# Designing a minibinder for a head-tail adaptor protein

The target is a head-tail adaptor protein from Rhodobacterales, or possibly one domain of it.

Target sequence: MRAADFDIVVTFQKKIRVPNGGGGHVVDWPEEGDAGNAKRWAAVWSNRQSTSDEEVDGSRVANAADYRLIVRSDSFVQAVTHDWRVLIGGQPYAIKSVALPDRVRGTITMIIQGGQPT

Starting binder sequence: SYSNLLAELSDKELENIFRIVYEKENPSARAIVAKLMKSLPPEFAEEFFDIMNEILEKLEKVKKKGKDEKKLDKVYKEEIKKIRKLVKKIEKAQ

The predicted pose of the binder on its target:
Amino acid sequence: MRAADFDIVVTFQKKIRVPNGGGGHVVDWPEEGDAGNAKRWAAVWSNRQSTSDEEVDGSRVANAADYRLIVRSDSFVQAVTHDWRVLIGGQPYAIKSVALPDRVRGTITMIIQGGQPT
Amino acid sequence: SYSNLLAELSDKELENIFRIVYEKENPSARAIVAKLMKSLPPEFAEEFFDIMNEILEKLEKVKKKGKDEKKLDKVYKEEIKKIRKLVKKIEKAQ
């Protein structure tokens, strides 16, 4: 991966569980400047090879778009799990998987999915 | 040479590009930043990338405190100084 491939700014957000006063919890998200919220330059690539080739037969998964998100490894990004979400252009993406850091490239790869409520 | 694009931009031009990239998320400005990174030798492109991520972090801290334009201006000027030091390192390595 070349440095120029990291040309999209994304926002990582750690899920917050807030007591609702009735014994349950609601999900909330940190704001800009809060712990668990940080922006990074990233590379984002399509992850679905068969989807681009198979749209004609109607077997395409219409509600899910999987992408490979790649960022430089640092202590903040290393804490990211599938409890978190990613914003790209203000749109939320669920984190489906987080690969172990690639120590040779100094990167972390994630599979993210759009079009899902998170 | 690899450093010609960064060296050819004035501090004011760099600041204007960064404000568009970081504050307005303009797609054309992102292409310019990618071109700047591609023009650098790989070891220096990594240092430039670190500066680009540092800008994101520092801008978040300023915005949390209520968006002070003087403080935003200071972040850009401070980081552009780091870019100028990087250009000097590239020129010395030639």
């Amino acid at each position: 991966m070349r440095a120029a491939d990291f040309d999209i700014v994304v926002t990582f957000q750690k899920k917050i569980r807030v007591p609702n006063g009735g014994g349950g919890h609601v999900v909330d998200w940190p704001e800009e400047g809060d712990a668990g919220n940080a922006k990074r330059w990233a590379a984002v690539w399509s992850n679905r090879q068969s989807t681009s080739d198979e749209e004609v037969d109607g077997s395409r998964v219409a509600n899910a778009a999987d992408y490979r998100l790649i960022v430089r490894s640092d202590s903040f990004v290393q804490a990211v799990t599938h409890d978190w979400r990613v914003l790209i252009g203000g749109q939320p993406y669920a984190i489906k998987s987080v690969a172990l850091p690639d120590r040779v490239r100094g990167t972390i790869t994630m599979i993210i999915q759009g079009g899902q409520p998170t | 040479s690899y450093s010609n694009l960064l060296a050819e931009l004035s501090d004011k031009e760099l600041e204007n590009i960064f404000r568009i990239v970081y504050e307005k998320e303009n797609p054309s400005a992102r292409a310019i930043v990618a071109k700047l990174m591609k023009s650098l030798p790989p070891e220096f492109a990594e240092e430039f990338f670190d500066i680009m991520n540092e800008i994101l972090e520092k801008l978040e801290k300023v915005k949390k405190k209520g968006k002070d334009e003087k403080k935003l201006d200071k972040v850009y000027k401070e980081e552009i100084k780091k870019i100028r030091k990087l250009v000097k390192k590239i020129e010395k390595a030639q």

The site on the target spans strand residues, including Ile8, Val9, Lys39, Arg40, Trp41 and Arg72, along with helical Ala3 and Ala4 and loop residues such as Phe6, Glu32 and Gly33. The binder is a helical protein of 94 residues. All structures and binding outcomes here are computed predictions, not measurements. Each trial edits the current lead, meaning the best design so far.

## Trial 1

Q: What does Y22R do in the binder's first helix?

A: Predicted affinity decreases sharply. Binder Tyr22 rests against target Trp41 and hydrogen-bonds to it, whereas the arginine variant has no reliable pose. A flexible, charged chain probably substitutes poorly for the aromatic ring.

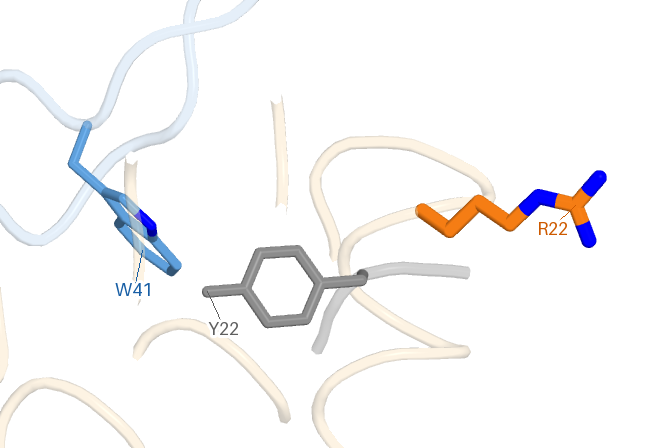
Y22R beside target Trp41, with the old side chain gray, the new one orange and target residues blue. The close-ups each come from a single predicted structure, whose polar contacts are dashed; the text goes by what most predictions agree on, which may be fewer bonds.

## Trial 2

Q: How does N53S, in the third helix, fare?

A: It is strongly favored by the calculation and becomes the current lead. Binder Asn53 hydrogen-bonds to the backbone of target Trp41. Serine hardly reaches that residue, but the backbone of binder Met52 gains a hydrogen bond to it. The smaller side chain may let the helix settle better against the tryptophan.

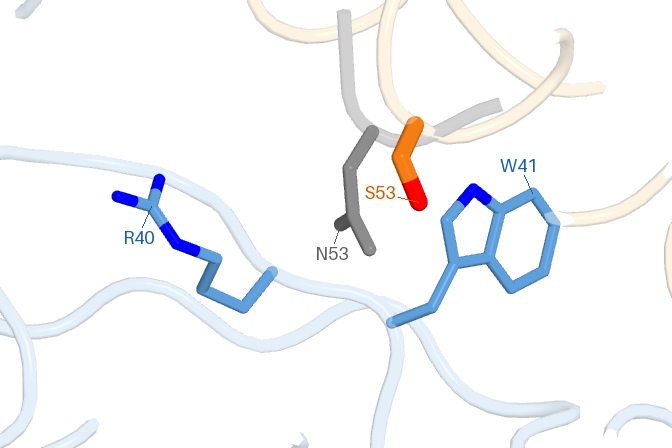
N53S with target Arg40 and Trp41.

## Trial 3

Q: What follows from F49K+M52L+K64R?

A: Predicted binding is greatly reduced, and no convincing complex emerges. In the current lead, binder Phe49 contacts target Ala3, Phe6, Trp41 and Arg72, while binder Met52 and Lys64 meet target Trp41 and Gly33, respectively. Placing lysine in a largely nonpolar patch beside an arginine is a plausible cause, though the edits are not separated.

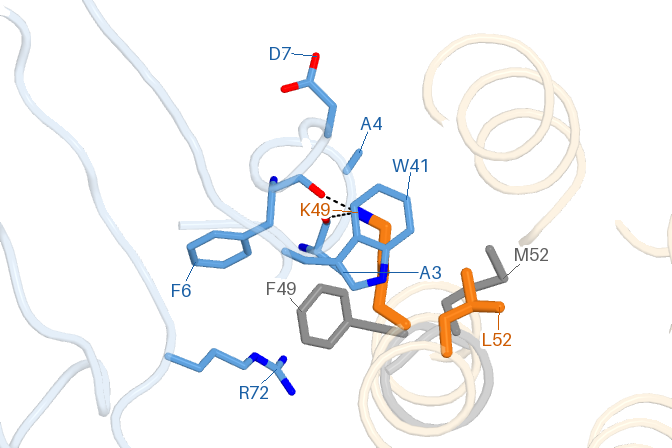
F49K+M52L with target Ala3, Phe6, Trp41 and Arg72.

## Trial 4

Q: What is the effect of E46T?

A: It is predicted to impair binding severely. Binder Glu46 forms a salt bridge with target Arg72, while the shorter, neutral threonine only grazes target Arg72 and Ala3. Losing the charge pair is the likely cost.

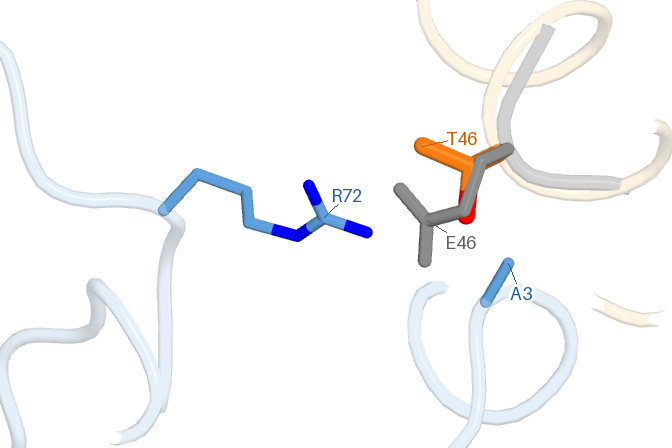
E46T with target Ala3 and Arg72.

## Trial 5

Q: How does R30Q, in the second helix, compare?

A: Predicted affinity increases, and the edit is kept. Binder Gln30 retains arginine's contact with target Ile8 and adds a hydrogen bond to the backbone of target Val9, which suggests that a neutral amide suits this strand. Binder Glu25 also gains contact with that valine, and binder Lys63 no longer sits near the like charge of target Lys39.

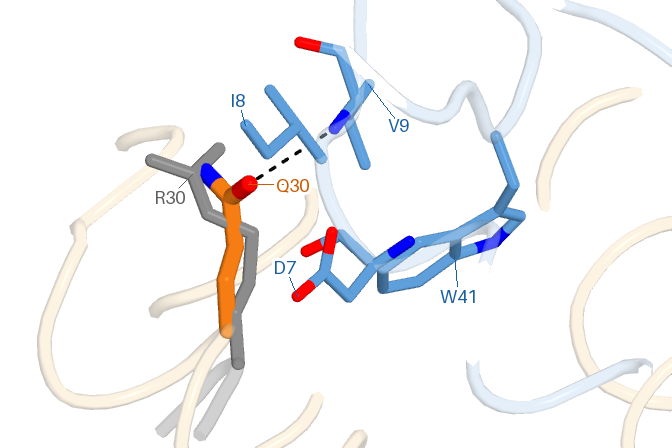
R30Q with target Asp7, Ile8, Val9 and Trp41.

## Trial 6

Q: What happens with M37I+M52L+E60S?

A: Predicted binding is improved, and all three edits join the current lead. Binder Ile37 still covers target Ala3 and Ala4. Binder Leu52 stays against target Trp41 and restores a backbone hydrogen bond absent from the preceding lead. Binder Ser60 hydrogen-bonds to target Glu32, replacing glutamate's contacts with target Ala38 and the Lys39 backbone, and binder Leu56 now reaches target Val9. No single edit can be credited.

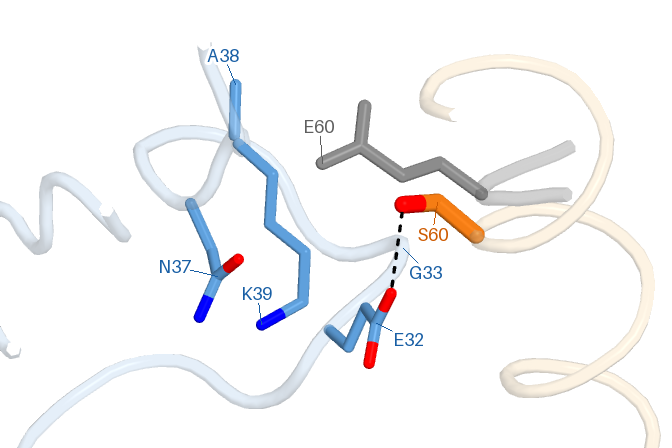
E60S with target Glu32, Gly33, Ala38 and Lys39.

## Trial 7

Q: What does Y22L do?

A: The variant is expected to be a much weaker binder. Leucine still touches target Trp41, but binder Gln30 loses that residue and binder Leu56 loses target Val9. A new hydrogen bond from binder Glu25 to the target Gly89 backbone does not compensate. Tyrosine's broad ring may help seat the surrounding interface.

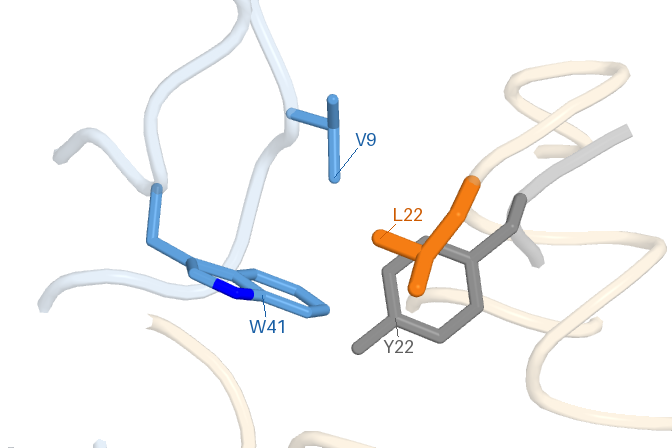
Y22L with target Val9 and Trp41.

## Trial 8

Q: How does E25G+F49I+L56N fare?

A: The calculation strongly disfavors it and cannot place it with confidence. Glycine removes binder Glu25's salt bridge to target Lys39, isoleucine removes an aromatic ring beside target Trp41, and asparagine replaces a leucine spanning target Val9, Lys39, Arg40 and Trp41. Any of these could matter.

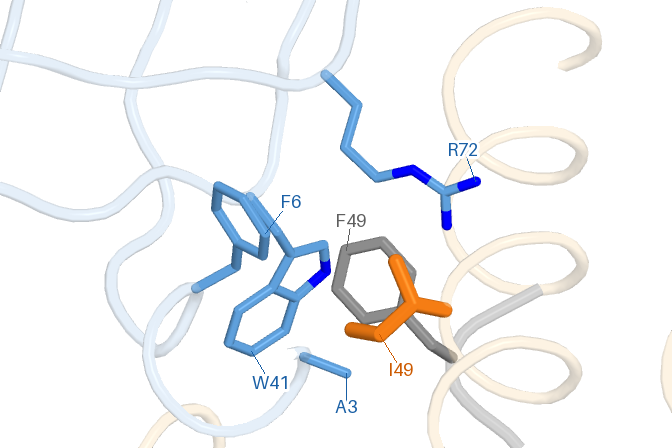
F49I with target Ala3, Phe6, Trp41 and Arg72.

## Trial 9

Q: What comes of I37V?

A: Predicted binding is essentially unchanged, and the current lead keeps Ile37. Valine covers target Ala3 and Ala4 as isoleucine does, although binder Leu56 loses target Val9. Either branched side chain seems adequate against these small methyl groups.

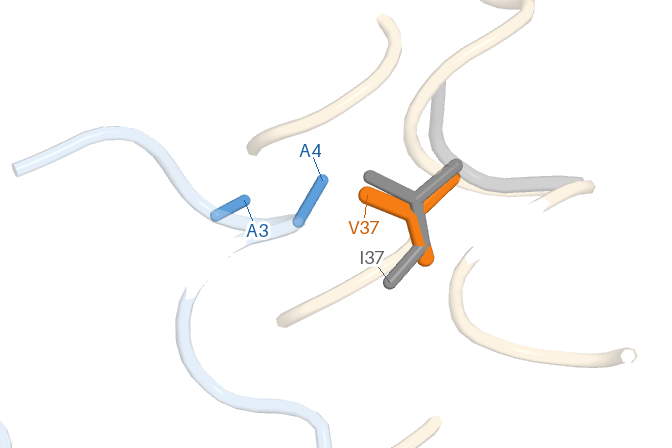
I37V with target Ala3 and Ala4.

## Trial 10

Q: What is the result of Y22M+S60I+K64Q?

A: Predicted affinity decreases steeply. Binder Met22 still meets target Trp41, but Ile60 and Gln64 give up the binder's hydrogen bonds to target Glu32 and Gly33. The tryptophan also loses binder Gln30's contact and binder Leu52's backbone hydrogen bond. Together these losses appear to outweigh new polar links to target Thr11 and Arg40.

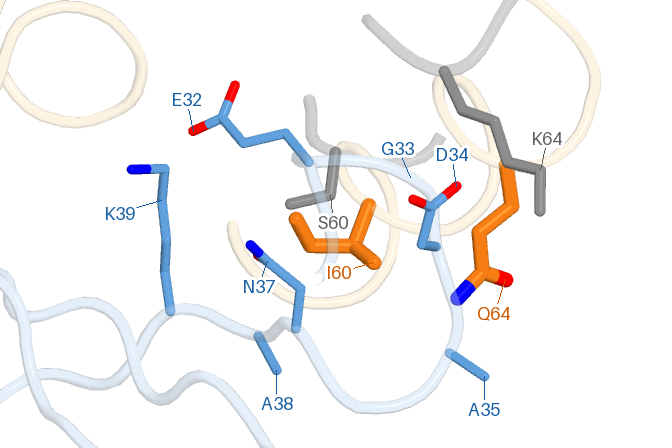
S60I+K64Q with target Glu32, Gly33, Ala38 and nearby residues.

## Trial 11

Q: How does E46M+S53A+K64L compare?

A: It is disfavored by the calculation. Binder Met46 touches target Ala3 instead of pairing with target Arg72, binder Ala53 remains marginal, and binder Leu64 has no lasting contact. Binder Ser60 also leaves target Glu32. Binder Asp50 picks up the Arg72 salt bridge, which may explain why the penalty is milder than for E46T.

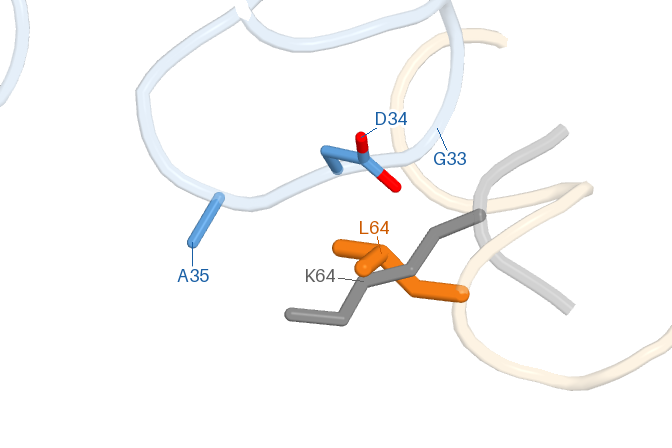
K64L with target Gly33, Asp34 and Ala35, the old binder overlaid on the new pose.

## Trial 12

Q: What does L59D do?

A: Predicted binding is reduced. Binder Leu59 only brushes target Glu32, but aspartate brings a negative charge close to that glutamate. Repulsion may shift the binder, whose Gln30 and Leu52 both lose target Trp41, even as its Tyr22 and Glu25 gain other contacts.

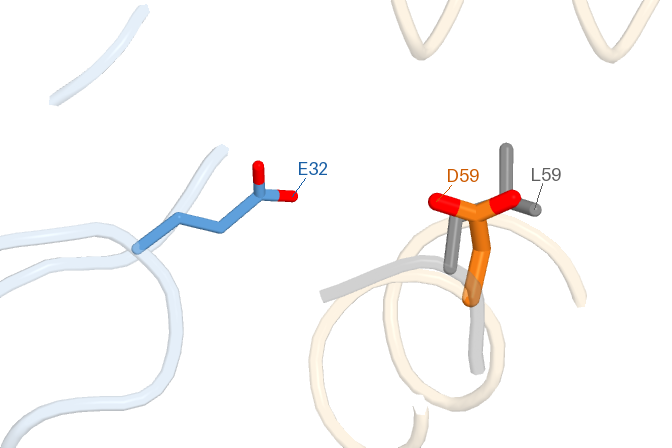
L59D with target Glu32.

## Trial 13

Q: What is the effect of V21L?

A: A much weaker binder is expected. Leucine keeps valine's contact with target Trp41 and adds target Val9. However, binder Tyr22 leaves the tryptophan for target Glu32 and Lys39, and binder Gln30 loses it too. The extra bulk seems to displace useful neighbors.

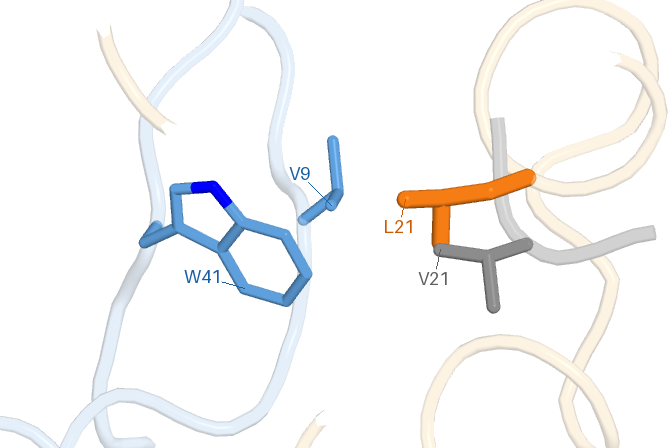
V21L with target Val9 and Trp41.

## Trial 14

Q: What happens with I37Y+A45M+L56Q?

A: The set is predicted to impair binding greatly, leaving no dependable pose. Binder Ile37 lies against target Ala3 and Ala4, and binder Ala45 skims the former, so larger side chains may crowd that helix. Glutamine also makes binder position 56 polar beside target Val9 and Trp41. Each edit's share is unknown.

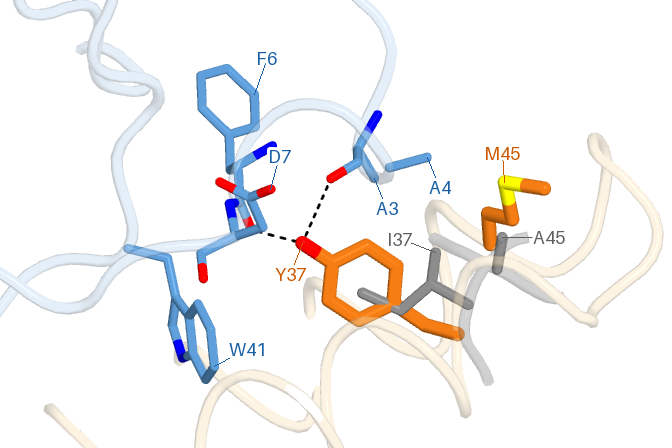
I37Y+A45M with target Ala3, Ala4, Phe6, Asp7 and Trp41.

## Trial 15

Q: How does E46R+L52Y+L59E fare?

A: Predicted affinity decreases drastically, and the binder's placement is uncertain. Judging from the current lead, binder Arg46 would face target Arg72 and binder Glu59 would approach target Glu32, both pairings of like charges. Binder Tyr52 might also crowd target Trp41.

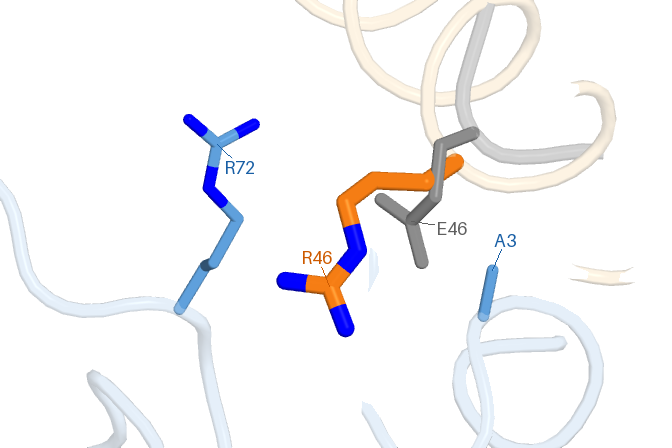
E46R with target Ala3 and Arg72.

## Trial 16

Q: What follows from F49D+L59H+K64Y?

A: It is heavily disfavored by the calculation, with no trustworthy pose. The binder loses the ring that meets target Phe6 and Trp41 and the lysine that bonds to target Gly33, while histidine alters a marginal contact. Every replacement of binder Phe49 so far fares badly, but always alongside other edits.

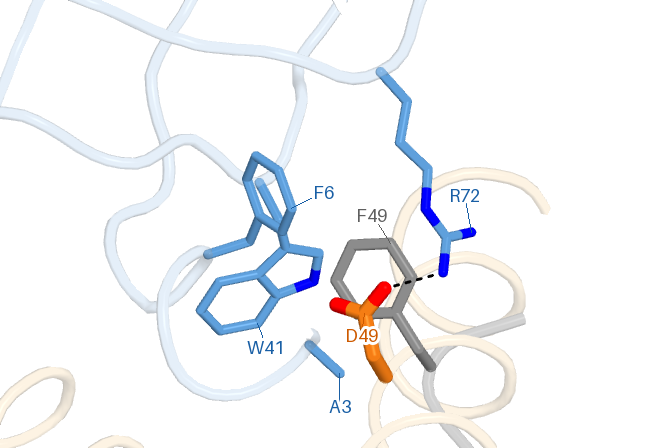
F49D with target Ala3, Phe6, Trp41 and Arg72.

## Trial 17

Q: What does S60D do?

A: Predicted binding is about the same, so the current lead retains Ser60. Aspartate trades the hydrogen bond to target Glu32 for one to the target Lys39 backbone and a salt bridge with target Arg40. Meanwhile, binder Tyr22 and Gln30 lose target Trp41. The gains and losses may cancel.

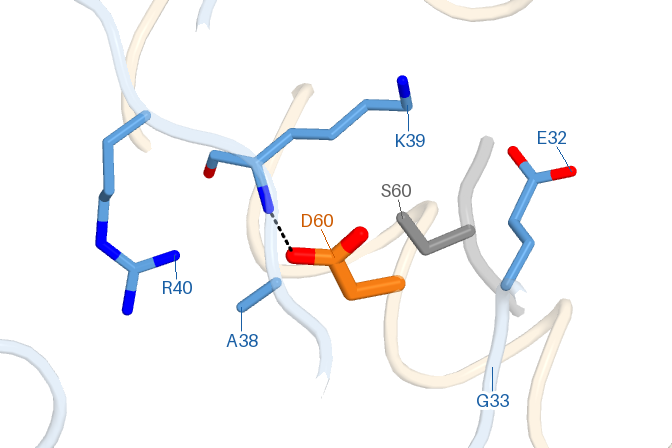
S60D with target Glu32, Ala38, Lys39 and Arg40.

## Trial 18

Q: How does K64Q fare on its own?

A: It is predicted to impair binding. Glutamine still touches target Gly33 but lacks lysine's hydrogen bond to its backbone. Binder Ser60 and Leu52 also lose their hydrogen bonds to target Glu32 and Trp41, respectively. Lysine's reach and charged tip may steady this end of the helix.

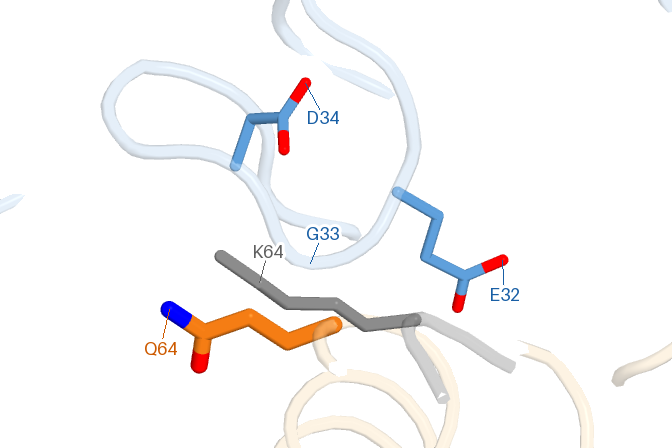
K64Q with target Glu32, Gly33 and Asp34.

## Trial 19

Q: What comes of Q30E+A45V+K63L?

A: Predicted binding is sharply reduced, and no clear binding mode emerges. Unlike binder Gln30, glutamate has no side-chain donor for the target Val9 backbone. Leucine removes binder Lys63's salt bridge with target Glu32, and valine adds bulk near target Ala3. All three may contribute.

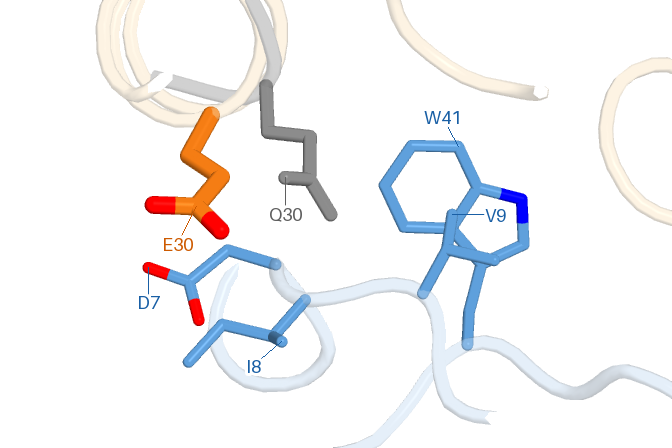
Q30E with target Asp7, Ile8, Val9 and Trp41, the variant overlaid on the earlier design's pose.

## The final design and what the target wants

The best design comes from trial 6. It carries R30Q+M37I+M52L+N53S+E60S and is expected to be a much stronger binder than the start.

Final sequence: SYSNLLAELSDKELENIFRIVYEKENPSAQAIVAKLIKSLPPEFAEEFFDILSEILEKLSKVKKKGKDEKKLDKVYKEEIKKIRKLVKKIEKAQ

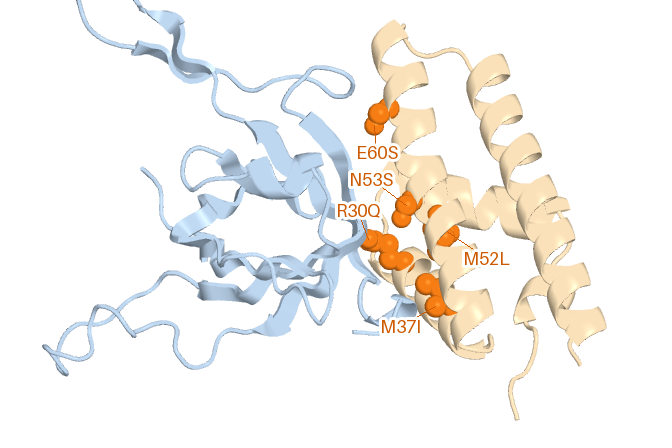
The final complex, with the target pale blue, the binder pale orange and side chains that differ from the start as orange spheres.

The predictions favor a closely fitted, largely hydrophobic surface around target Trp41, built from binder Val21, Tyr22, Val33, Phe49, Leu52 and Leu56. Single edits support compact valine at 21, aromatic tyrosine at 22 and small serine at nearby 53. The case for an aromatic at 49 and leucine at 56 rests on contacts and combined edits.

Around that core, they favor binder Glu46 opposite target Arg72, Gln30 at the target Val9 backbone and Lys64 at the target Gly33 backbone. Binder Glu25 and Lys63 add salt bridges to target Lys39 and Glu32, though neither is tested alone. Binder position 37 accepts isoleucine or valine, and position 60 serine or aspartate.

The predictions argue against extra bulk at binder position 21, loss of the acid at 46, a negative charge at 59 and, less directly, polar replacements at 49 or 56.